Scientist: How does a small protein grip a surface where acidic side chains crowd around a few greasy ones, with basic residues at the edges? That is the problem posed by this site on the DivIVA domain-containing protein from Luteipulveratus sp. YIM 133132.

The target: MSLSPEDLIKVELRMGRRGDGYDEVSVDDRLDAVVTAMRASQPYQHLLDPAGLAPAGRWRRGYDRAQVDALLGRLRDEAVHPS

The starting 89-residue minibinder, our first template: MRISPDLVLEKANVARRVARDEGIFVGPISRAMQDLAEEHEDDEGISRGQFDSIIDRVVAKLAAKGQPIRVETARKIFRAAWDELVAAQ

Backbone model:
């Protein structure tokens, strides 16, 4: 099942462990950018690298790292193998 | 009446969920709630007036990202989030 822009808008990411997650603002901004590009039919593969996502602060949980990595990986796989 | 900054950060997902249901980008909301919590980190908590102060900022940021919304829509999002924050306290 491929992810649509609507799927990405509605994705729910669980909180990670303290010191082990991605900063929520960093991830939310990235996903907003992906949705914008998808809707505009613009390339977005350059947005799918988790490099550049800020880690959550040490006292914050942030989004679960594995879940974010998996989501971006799924998007990369779909971008390489468009149906 | 007042909500701790830590609770705002933990329950920012409420505002995100309401925005997601409306098809609204969540990045500006996440930024505004994080900034609000940081601005009041040393205070005795965040009042409703302080919480509501970010609404115009969020509307402006969303418009800049190509998703203009009515102020009343933003008020519904932040009112719903405030009510759940108070209930969680």

Colleague: Every structure and outcome here is computed, with no laboratory measurement behind it. Each round mutates the binder and is compared with the template, the best design so far.

Scientist: We begin with N13F, R20T and G27F. N13 grazes target M15 and Y63. R20 lies against target I9, K10 and V11, hydrogen-bonds to the backbone there and salt-bridges to D28. G27's backbone bonds to target D32. Does this variant hold on differently?

Colleague: Yes, it is predicted to lose hold, and no reliable pose emerges. Threonine lacks arginine's reach and charge, and phenylalanine may not fit where glycine sits, but either could be responsible.

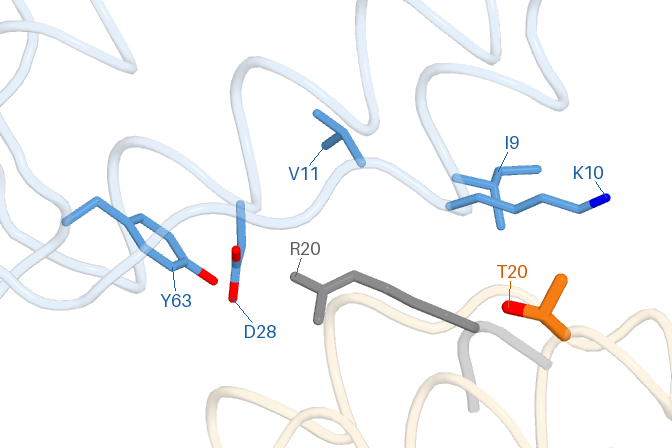
Binder R20T near target I9, K10, V11, D28 and Y63, with the old side chain gray, the new one orange and target residues blue. Only one of the repeated predictions is pictured each time, with dashes for its possible hydrogen bonds; the text follows the consensus of the predictions, so the two can differ.

Scientist: Next are F25L, S30D and E38S. Loop residue F25 rests on target D32 and V35. In helix 2, S30 touches target V25 and hydrogen-bonds to D28, while E38 pairs with target R60. Do these undermine the template?

Colleague: They do, in the prediction, leaving the binder's placement uncertain. Aspartate at 30 would face the negative target D28, a plausible repulsion, though serine at 38 also gives up a salt bridge.

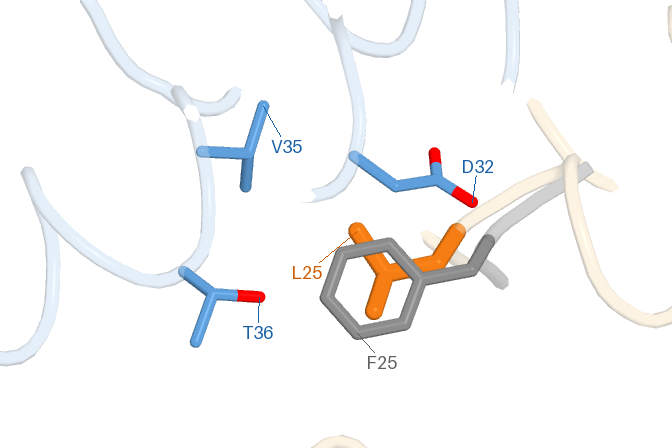
Binder F25L beside target D32, V35 and T36.

Scientist: I only have budget for improvements. Do R31P and Q34E qualify? Both old residues lean on target V25 from helix 2, and Q34 also meets R60.

Colleague: They don't; predicted binding falls steeply, with no dependable pose. Proline may disrupt the helix, and glutamate brings negative charge toward an already acidic surface.

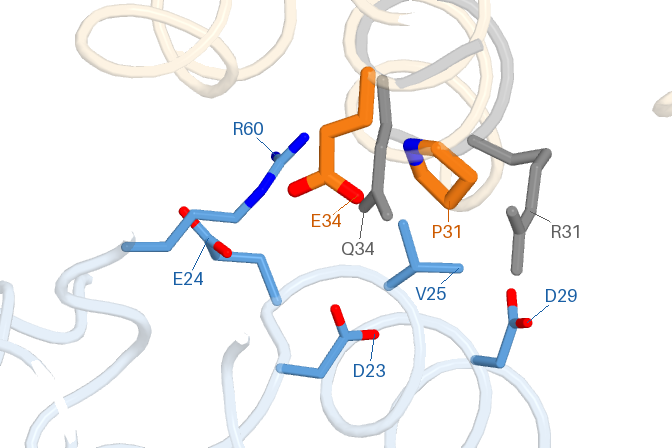
Binder Q34E and R31P, laid onto the earlier pose, near target D23, E24, V25, D29 and R60.

Scientist: Take R16H, R20E and Q34S. R16, in helix 1, pairs with target D28 and hydrogen-bonds to Y63. R20 also pairs with D28, and Q34 touches target V25 and R60. What happens to the bound state?

Colleague: It is strongly destabilised in the model, and no trustworthy arrangement remains. Both arginines facing target D28 go, one replaced by an acid, which probably spoils the charge match.

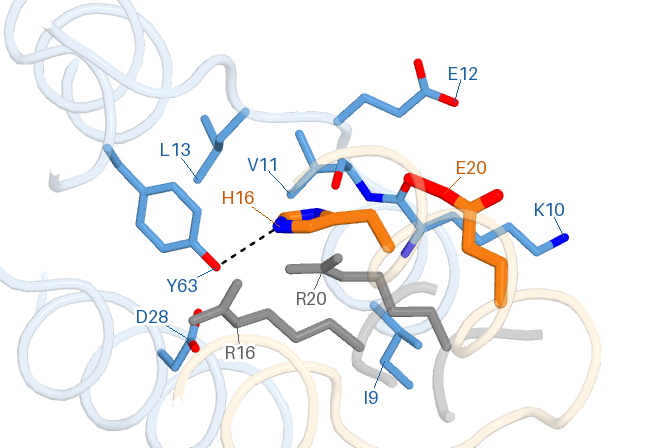
Binder R20E and R16H near target I9, K10, V11, E12, L13, D28 and Y63.

Scientist: What about R16H with P28N? R16 has those links to target D28 and Y63, and P28 just brushes target D32. Gain or loss?

Colleague: Seemingly a wash, by prediction, so the template stays. H16 has no lasting contact, and N28 skims target V25 and D28. The pose shifts: binder L9 leaves target R60 and R20 leaves I9, while binder N13, R20 and F25 pick up target M15, E12 and L8 respectively. Those gains may offset the losses.

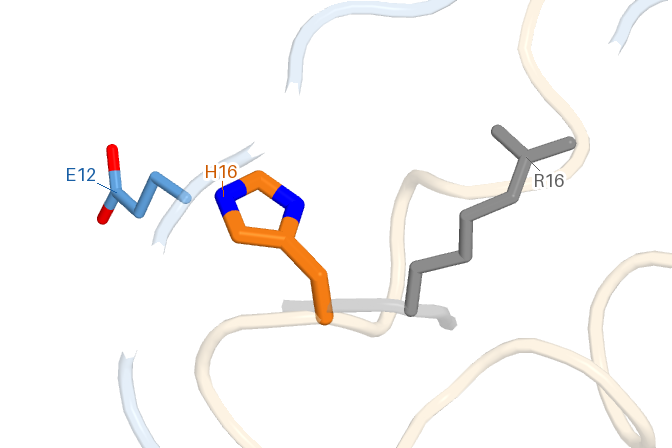
Binder R16H near target E12, with the old binder laid onto the new pose.

Scientist: Suppose R16H comes with L9V and E10K instead. Besides R16's links, L9 rests on target R60, and E10 grazes target R18. Does the grip change?

Colleague: Yes, the computed grip weakens, without a credible pose. Since R16H is tolerated alongside P28N, its companions seem to matter, but no contacts are available to show how.

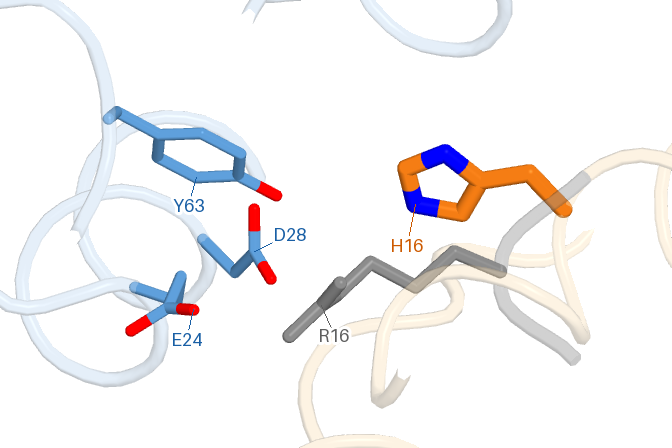
Binder R16H, laid onto the earlier pose, near target E24, D28 and Y63.

Scientist: Now N13E, Q34R and K76R. N13 skims target M15 and Y63, Q34 lies on target V25 and R60, and K76 has no regular partner. Do they undercut the template?

Colleague: No, they build on it greatly in the prediction, and this becomes the template. R34 keeps target V25 and adds salt bridges to D23 and E24. Binder F25 gains target I9, while binder L9 and R20 slip off target R60 and I9 respectively. R76 stays unengaged. The new bridges are the likeliest cause, apparently outweighing like charges: R34 near target R60, and E13 near target E12.

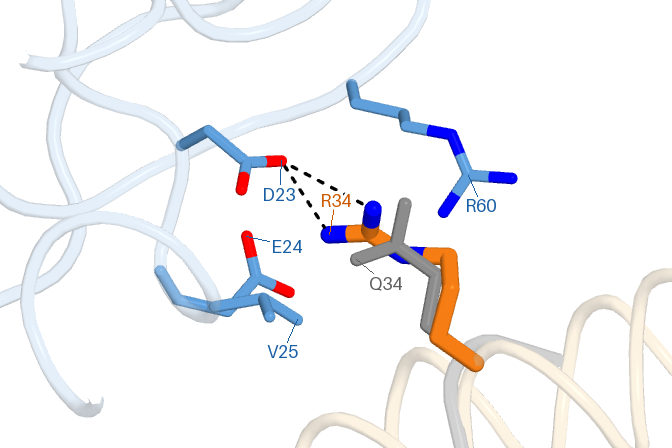
Binder Q34R among target D23, E24, V25 and R60.

Scientist: Do L9I, F25L and R34G earn a place in my budget? L9 now hardly reaches target R60, F25 covers target I9, D32 and V35, and R34 has its new bridges.

Colleague: They don't; expected binding goes down. Binder I9 settles against target R60 and L25 keeps the same partners, but G34 holds nothing, and binder K65 loses a bridge to target D29. I suspect the glycine, which removes the charge and tends to loosen helices.

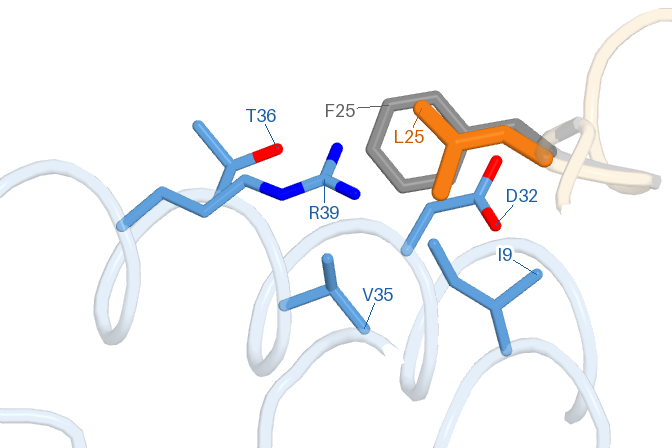
Binder F25L near target I9, D32, V35, T36 and R39.

Scientist: How do D21E, A32V and A60E affect the complex? D21 just reaches target K10, and neither alanine has a steady partner.

Colleague: The modelled complex is stabilised, and the template takes all three. E21 still only grazes target K10, and binder V32 and E60 stay unengaged, so the contacts don't explain the gain.

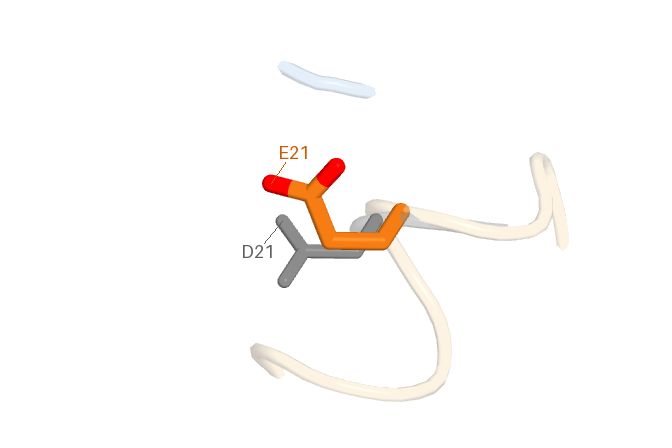
Binder D21E, with no target residue close enough to draw.

Scientist: Are R16L and R17A a gain or a loss? In this template, R16 hydrogen-bonds to target Y63 and R17 pairs with target E12.

Colleague: A large predicted loss, with no convincing pose. Neither new side chain can form those polar links, so helix 1 may lose its footing.

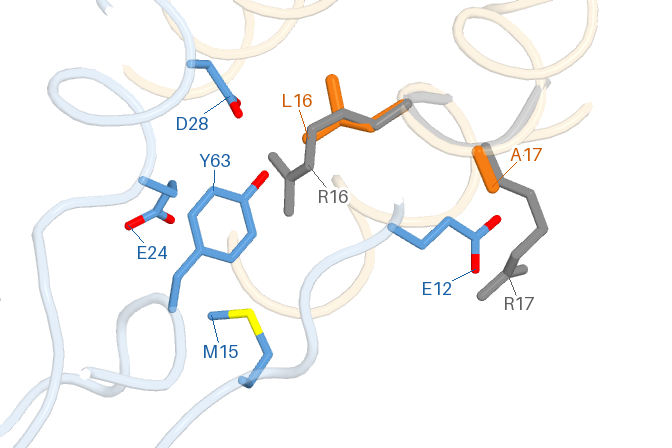
Binder R16L and R17A, laid onto the earlier pose, near target E12, M15, E24, D28 and Y63.

Scientist: If we swap in R2K, D43A and R48P, where no old residue consistently touches the target, does it hold differently?

Colleague: Not really; the prediction is much as before, and the template stands. The replacements make no steady contact either, which probably explains the indifference.

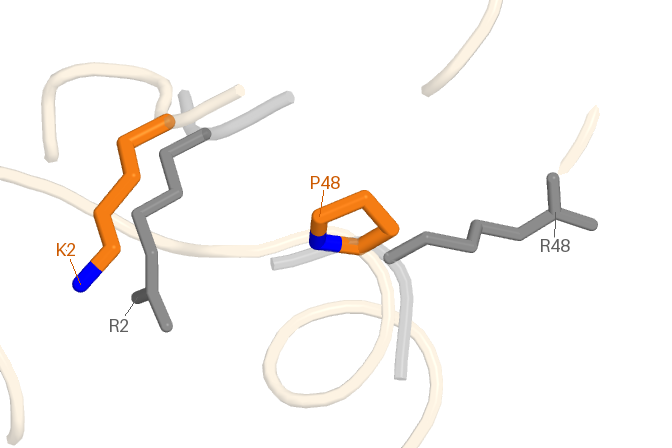
Binder R2K and R48P, with no target residue near enough to draw.

Scientist: Consider R20Q and K65R. R20 now lies along target K10 and E12 and bonds to Y63 and the V11 backbone. K65, in helix 3, bridges to target D29 and D32. Is the template undermined?

Colleague: Yes, severely, according to the model. R65 keeps its bridges. Q20 touches target K10 and bonds to the I9 and V11 backbone, but loses Y63 and E12, and binder R17 parts from E12 too. That points toward arginine's length and charge at 20, though R65 could contribute.

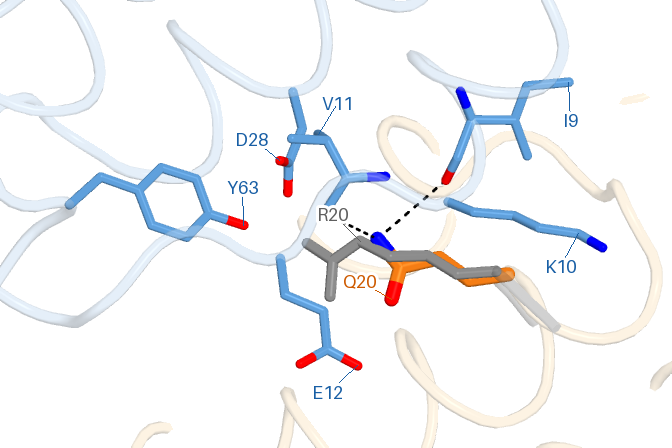
Binder R20Q near target I9, K10, V11, E12, D28 and Y63.

Scientist: Are F25M and L85A worth paying for? F25 sits on target I9, D32 and V35, while L85 makes no steady contact.

Colleague: They are; predicted binding goes up, and both join the template. M25 has the same partners, A85 has none, and binder R17 loses its bridge to target E12. Flexible methionine may fit the patch more comfortably, but the contacts don't reveal which mutation helps.

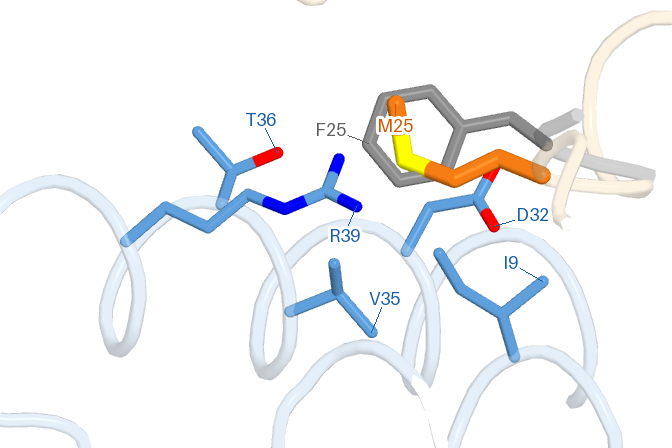
Binder F25M near target I9, D32, V35, T36 and R39.

Scientist: Then R17K, R34Q and Q67L. R17 and Q67 only brush target E12 and R39 respectively, and R34 bridges to target D23 and E24. How does the bound state respond?

Colleague: It is greatly destabilised in the prediction. K17 and L67 remain marginal, and Q34 keeps only target V25. Binder R16 picks up target E24, but M25 loses target I9, and K65 loses its D29 bridge and its packing on D32. Touching target V25 seems no substitute for positive charge at 34.

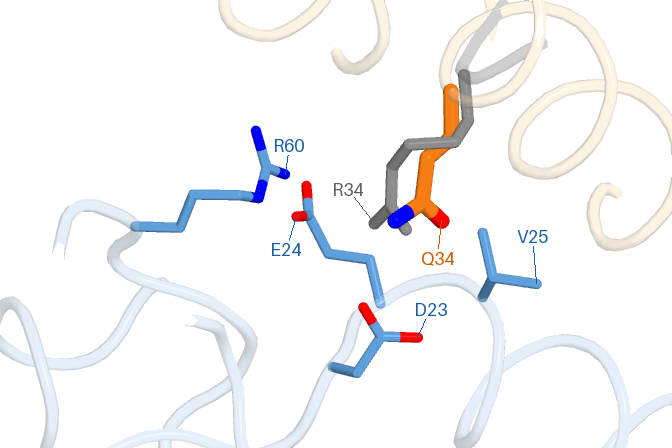
Binder R34Q beside target D23, E24, V25 and R60.

Scientist: Which way do R16Q and R31Y go? R16 bonds to target Y63, and R31 skims target V25 and D29.

Colleague: Toward a heavy predicted loss. Q16 bonds to target E24 instead, and binder R34 loses its bridge to that residue. Y31 settles on target V25, and binder K65's backbone bonds to target T36. Removing two positive charges near an acidic surface may cost more than these contacts repay.

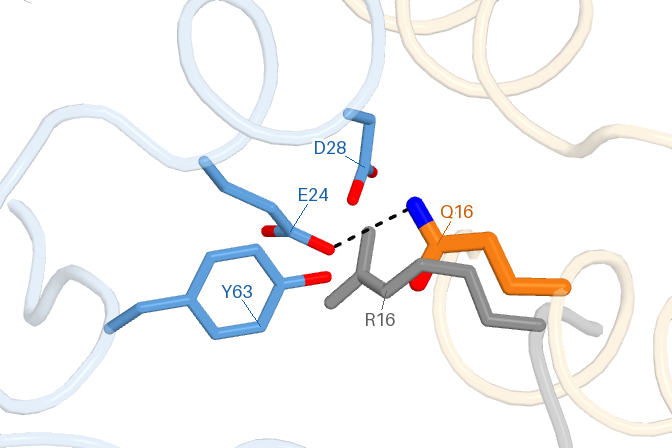
Binder R16Q near target E24, D28 and Y63.

Scientist: With R16S, M25L and Q67E, is the hold any different? R16 bonds to target Y63, M25 covers target I9, D32 and V35, and Q67 grazes target R39.

Colleague: Yes, it is predicted to be far weaker. L25 keeps its partners and E67 gains a bridge to target R39, but S16 holds nothing. Binder R34 loses target E24, and K65 loses its D29 bridge and D32 packing. In this pose, R16 may help keep the other charges aligned.

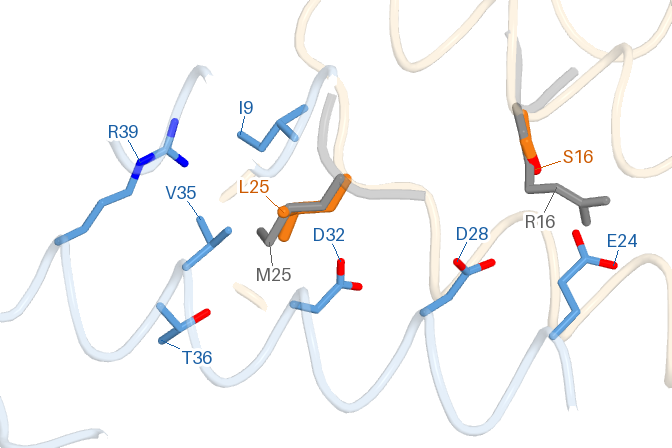
Binder M25L and R16S near target I9, E24, D28, D32, V35, T36 and R39.

Scientist: Where does that leave us?

Colleague: The best design carries N13E, D21E, F25M, A32V, Q34R, A60E, K76R and L85A. It is predicted to bind far better than the start, with a confidently modelled interface.

Its sequence: MRISPDLVLEKAEVARRVAREEGIMVGPISRVMRDLAEEHEDDEGISRGQFDSIIDRVVEKLAAKGQPIRVETARRIFRAAWDEAVAAQ

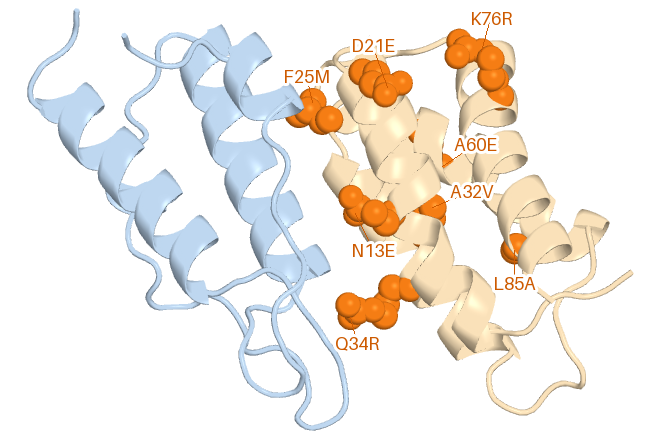
The whole final complex, with the target pale blue, the binder pale orange and side chains that differ from the start as orange spheres.

Scientist: So what does this target want from a binder?

Colleague: The predictions favor long, positive side chains facing its acids: arginine at binder 34 for target D23 and E24, and lysine at 65 for D29 and D32. They favor arginines at 16 and 20, both bonding to target Y63, with R20 also reaching the V11 backbone. Binder 25 suits a hydrophobic residue, methionine in the best design, over target I9, D32 and V35. Against the acidic helix, binder V26 rests on target D28, small S30 hydrogen-bonds to it, and G27 offers its backbone to target D32.

They argue against acids at binder 20, 30 or 34, bulk at 27, proline at 31, and giving up the interface arginines, although histidine at 16 is tolerated in one shifted pose. Since every mutation comes with others, these preferences remain inferences.